Sequence variants of a nanobody against a Streptomyces DUF5133 protein

Our target is a DUF5133 domain-containing protein from an unclassified Streptomyces: MLHPTPGDLRAALSCYADAVIEDERHSTPDTVRRREDTAYTLCVMTGVNEVRQALHTADTLLRTGAPKVTTLPKGGRRSAPTRPKRTDTAAV

Our starting binder is a 123-residue nanobody: EVQLLESGGGEVQPGGSLRLSCAASGFTFGDFLMSWYRQAPGKQREWVSTIIGPDRTKYAESVKGRFTISRDNAKNTLYLQMSSLRAEDTAVYYCATLVFYDEGGYTRERTYWGQGTLVTVKP

Backbone model:
């Protein structure tokens, strides 16, 4: 599993923001997919399975200056997160 | 209920400055991605700036170096500091925020918009 740096996390947030901006400006199947893909990347990087939680986790990590994202689960073994398939209308 | 209320618009001379505010209420999620958009008469709405996470800001090329987005999470308020204003910045400015909600056991998301505040830069 990748060990994301704060820079990687900021880049992933930037990509997600771009995808949201484009999807809001002119929604197409491609913009919806991009939004879902960037949300998925954030979830993987933060160790959660919802983009809402991923955004909150990222905000906390960047504010505290913590050097490592939750790629090392504290609650015991963590299988690679399985992500529910998104419909073409939502990023989860 | 989610409510967004913009303020701070007005008339200004070219080269002048204004600070827009957007007071938000009715949500605790989705305030991590907040944006300003604008719409000039007869044109499509265009993106201006976005703040996401604690320190990631993004700007449209036409406003880089002149506009600064910020927010105060304690006040649940988004700001846009505008300087070096030009006639082409004349528009109704809207704040927008991404809000998450639960529907049918799934998390959904939607962007909510304010009513807008008019900025007029005299020619």

The site is mostly helical. One target stretch, R10 to R25, mixes charged residues with L13, Y16, A17, V20 and I21. Another runs from E50 to R63, and target R35 also takes part. Numbering is sequential along each chain, without an antibody scheme. The structures and binding effects here are all computed, and would need experiments to confirm them.

1. For this binder, L33S is predicted to hinder binding severely. In CDR1, the leucine rests against target Y16, A17 and V20. Serine is probably too small and polar to cover that hydrophobic patch, and the variant has no reliable placement on the target. We keep leucine.

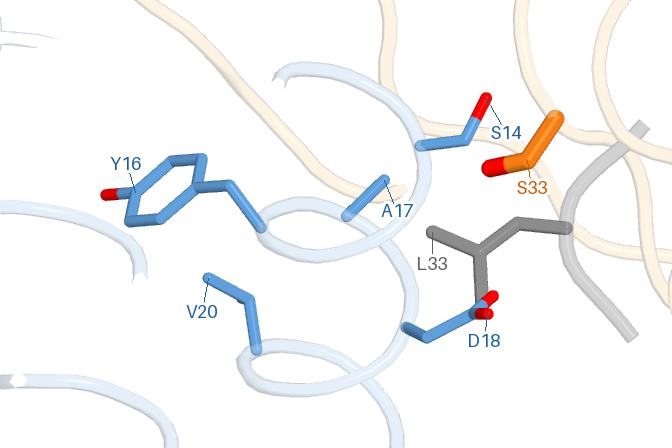
L33S near target Y16, A17 and V20, with the old side chain in gray, the new in orange and target residues in blue. Throughout, dashed lines are the polar contacts of just the one model drawn; a bond that most other predictions lack is treated as absent in the text.

2. Versus the parent sequence, our best so far, the I52A/P54K/Y106F variant is predicted to be much the weaker binder. In CDR2, I52 meets target L13, Y16, A17 and L55, while P54 meets target D59, L62 and R63. Y106, in CDR3, has no lasting partner. Lost packing could explain the drop, but the new complex is uncertain and we cannot blame any one mutation. None is kept.

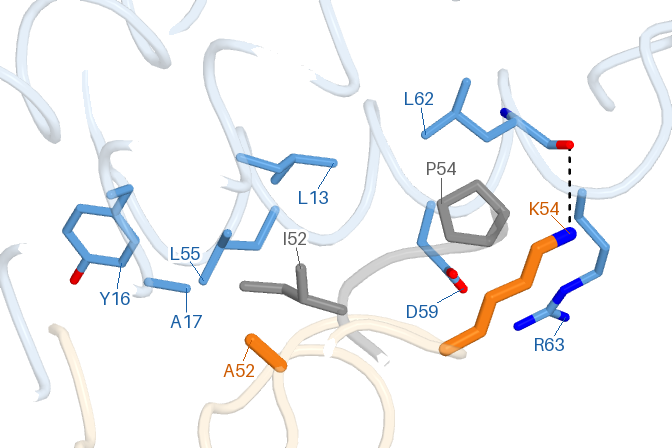
I52A/P54K with target L13, Y16, A17, L55, D59, L62 and R63.

3. Now, when it comes to T111V, modelled binding gets worse. This CDR3 threonine lies against target E24 and hydrogen-bonds to it. Valine has nearly the same shape without the hydroxyl, suggesting that the bond matters, although the variant cannot be placed with confidence. Threonine stays.

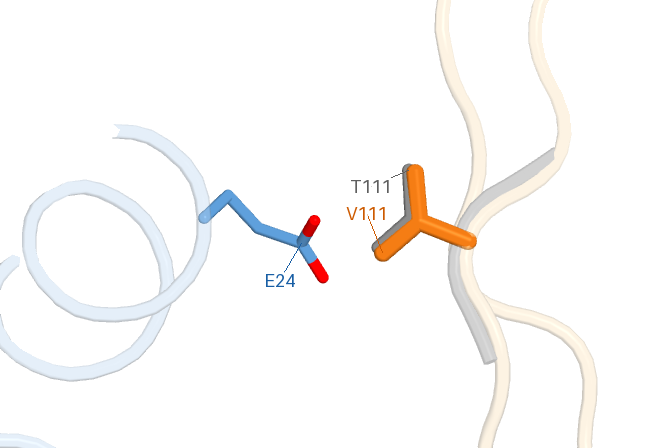
T111V beside target E24, with the variant laid onto the earlier design's pose.

4. Carrying K58N, the binder is expected to interact far more weakly than the parent sequence. The CDR2 lysine makes a hydrogen bond to target S14 and a salt bridge to target D18. Asparagine lacks the charge and probably the reach, and no convincing complex emerges. We retain lysine.

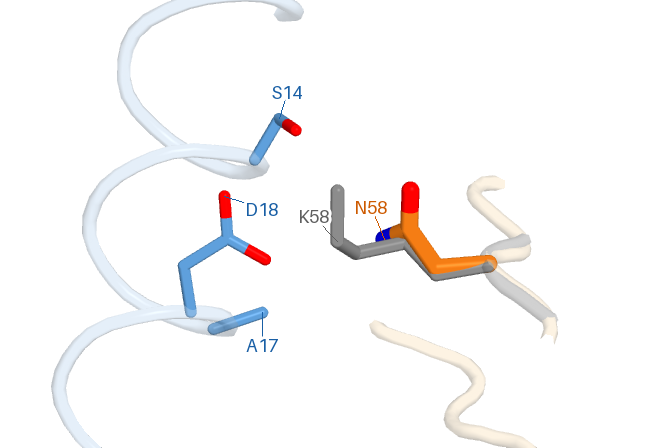
K58N laid onto the earlier design's pose, with target S14, A17 and D18.

5. For this binder, T107I hinders computed binding. The CDR3 threonine hydrogen-bonds to target E50, whereas isoleucine simply leans against it. Nonpolar contact seems a poor exchange beside this acidic loop residue, so the parent sequence stands.

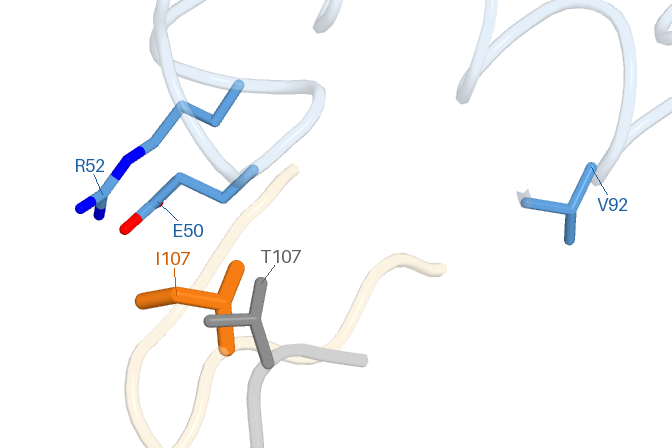
T107I with target E50, R52 and V92.

6. Versus the parent sequence, the Y106E variant is predicted to bind about equally well. Neither side chain at this CDR3 position consistently touches the target. The binder shifts, bringing its K58 against target A17 while its D55 loses a salt bridge to target R10. Those changes may offset each other, and we leave the mutation behind.

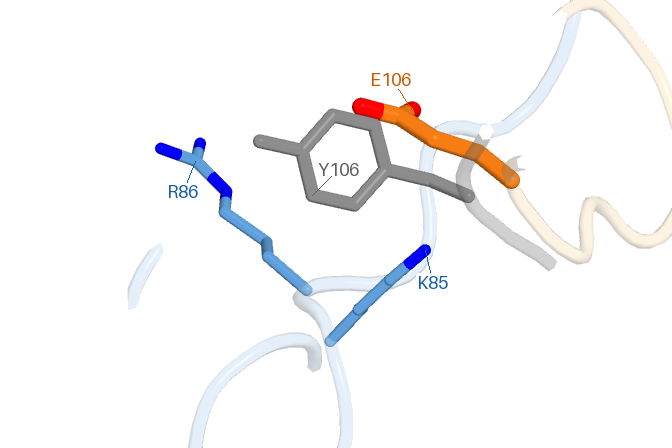
Y106E with target K85 and R86.

7. Now, with G53L, predicted binding gets better. The CDR2 glycine only grazes target D59, while leucine brushes target L13, D59 and R63. The binder also repositions, and its T107 settles against target R52. The gain may come from filling spare room, from that shift, or both. This variant becomes the parent sequence.

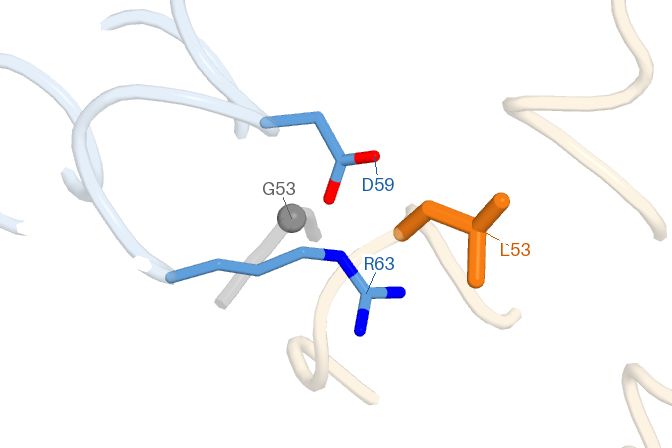
G53L with target D59 and R63.

8. Carrying L98R, the binder forms a modelled interaction that roughly matches that of the parent sequence. In CDR3, leucine touches target Y16. Arginine instead meets target V20 and forms a salt bridge with target D23, but approaches the positive target R35. As the binder moves, its D31 and Y37 gain hydrogen bonds to target H56 and E24, respectively, while its F32 leaves target L55, H56 and D59. Gains and losses apparently cancel, and leucine stays.

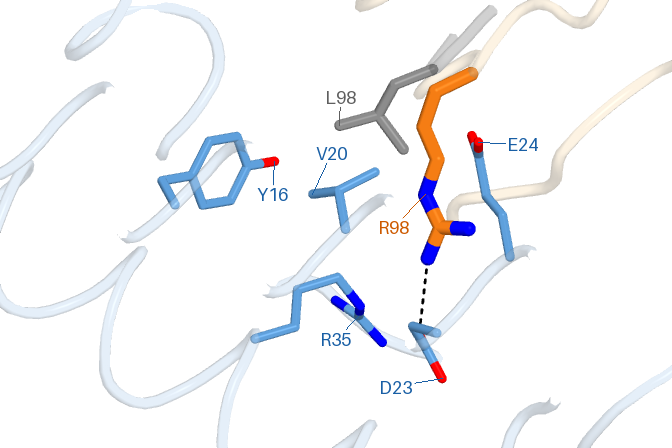
L98R with target Y16, V20, D23, E24 and R35.

9. For the binder that now includes L53, K58N is predicted to hinder binding greatly. As in step 4, we remove the lysine that links to target S14 and D18, and the binding geometry becomes uncertain. The mutation elsewhere in CDR2 does not appear to compensate, so lysine remains.

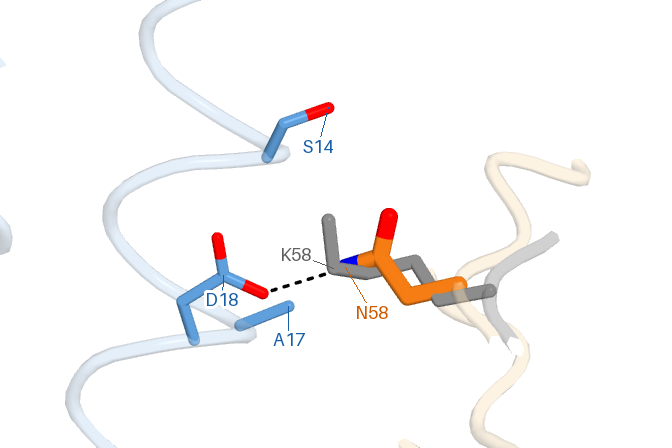
K58N with target S14, A17 and D18.

10. Versus the parent sequence, the F100V variant is expected to be a far weaker binder. This CDR3 ring lies against target V51, R52 and L55. Valine is hydrophobic too, but probably too short to span that surface, and it yields no dependable complex. We keep phenylalanine.

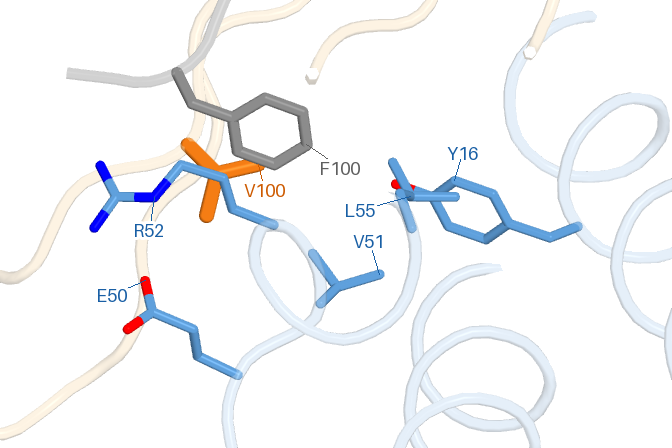
F100V with target Y16, E50, V51, R52 and L55.

11. When it comes to K58Q/F100W/T111N, computed binding gets much worse. Glutamine removes the charge facing target D18, tryptophan enlarges the ring against target V51, R52 and L55, and asparagine alters the hydrogen-bond partner of target E24. Any of these could contribute, and we have no trustworthy structure to help separate them. All three are dropped.

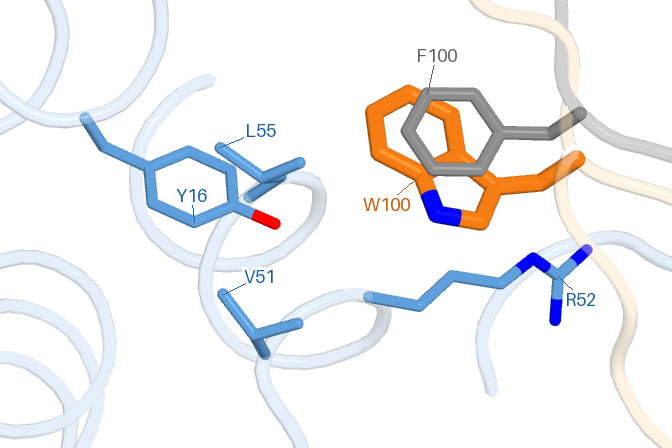
F100W with target Y16, V51, R52 and L55.

12. Carrying R56I, the binder forms a stronger predicted interaction than the parent sequence. The CDR2 arginine sits against target R10, positive beside positive. Isoleucine keeps that contact and adds target L13, while binder K58 gains packing against target A17 and D18. Less repulsion and a better nonpolar fit plausibly both help. We carry R56I forward.

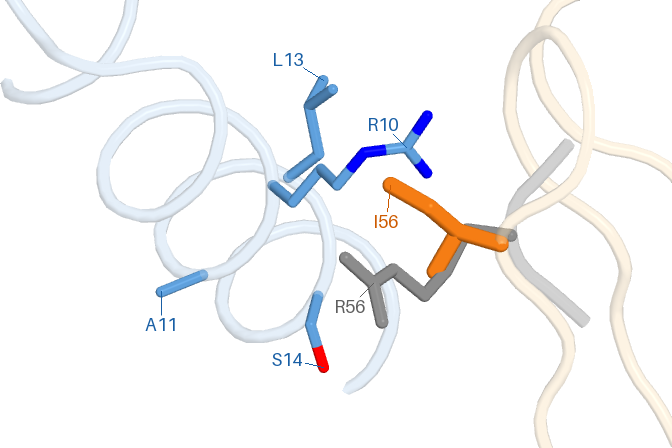
R56I with target R10, A11, L13 and S14.

13. For this binder, P54Y is predicted to be roughly binding-neutral. Proline now only skims target D59, L62 and R63, and tyrosine finds no steady partner. Binder K58 also loses its contact with target A17. These contacts seem to contribute little, and the parent sequence is unchanged.

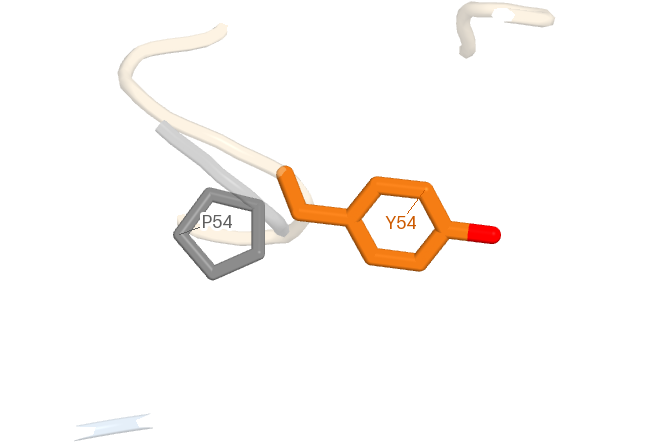
P54Y with the old binder laid onto the new pose and no target residue close enough to draw.

14. Versus the parent sequence, the D31I variant is computed to be the stronger binder. This CDR1 mutation swaps a negative charge for a hydrophobic side chain, but neither residue steadily touches the target, so the contacts do not explain the gain. D31I joins the parent sequence.

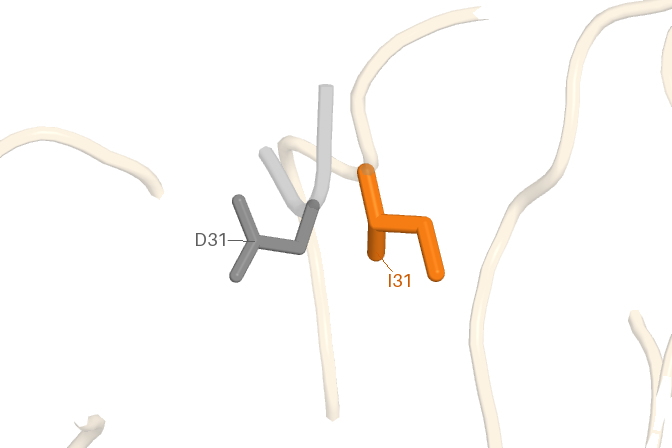
D31I, with no target residue near enough to show.

15. Now, with F32L, modelled binding gets worse. Both side chains reach from CDR1 to target L55 and H56, so the partners alone give no explanation. Perhaps the broad, flat ring covers them more fully than leucine can. Phenylalanine stays.

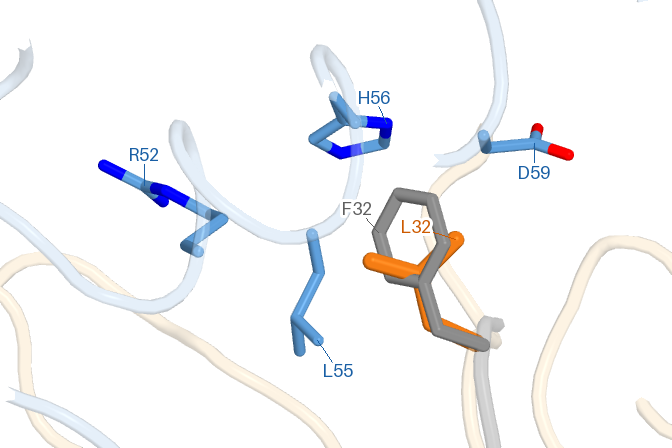
F32L with target R52, L55, H56 and D59.

16. Carrying I52L/P54K/Y112F, the binder is expected to interact more strongly than the parent sequence. Binder position 52 moves from target Y16 and A17 to L13 and A17. Lysine at 54 gives up proline's contacts with target L62 and R63, and CDR3 position 112 has no stable contact before or after. The binder shifts: its L53 nestles against target L13 and A58, its K58 reaches target I21, and its L33 leaves target A17. CDR2 may be better seated, but the credit belongs to the set, and we keep all three.

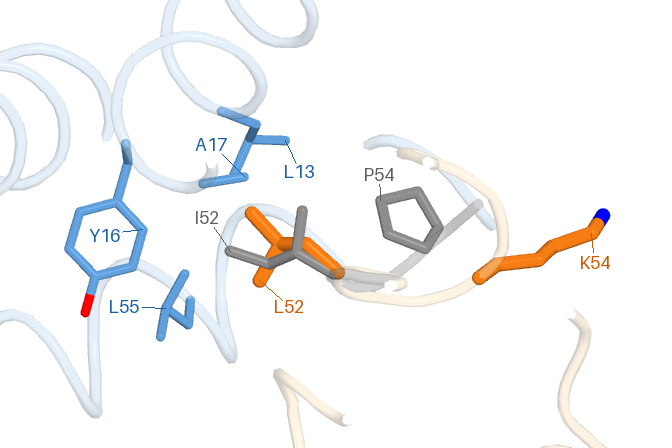
I52L/P54K with target L13, Y16, A17 and L55, the old binder laid onto the new pose.

The best design in the series carries D31I/I52L/G53L/P54K/R56I/Y112F. Its interface is confidently modelled, and it is predicted to bind far better than the start: EVQLLESGGGEVQPGGSLRLSCAASGFTFGIFLMSWYRQAPGKQREWVSTILLKDITKYAESVKGRFTISRDNAKNTLYLQMSSLRAEDTAVYYCATLVFYDEGGYTRERTFWGQGTLVTVKP

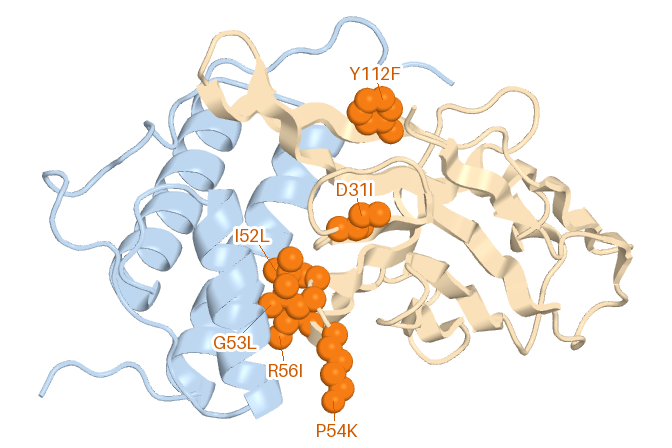
The whole final complex, with the target in pale blue, the binder in pale orange and side chains that differ from the start as orange spheres.

So what does this target want? The predictions favor hydrophobic cover for its helices: binder L33 against target V20, and binder L52, L53 and I56 around target L13. They favor phenylalanine at binder position 32, against target L55 and H56, and at 100, against target V51, R52 and L55. Isoleucine at binder position 31 is also preferred, for unclear reasons.

Among the polar contacts, they favor binder K58 reaching target S14 and D18, and binder T107 and T111 hydrogen-bonding to target E50 and E24. Binder D55, D102 and E109 pair with target R10, R52 and R35, respectively, though no step mutates them. Binder positions 54, 98 and 106 appear more tolerant.

On the binder, the predictions argue against a small polar residue at 33, smaller aliphatic residues at 32 or 100, losing the lysine at 58 or the hydroxyls at 107 and 111, and a positive charge at 56 beside target R10.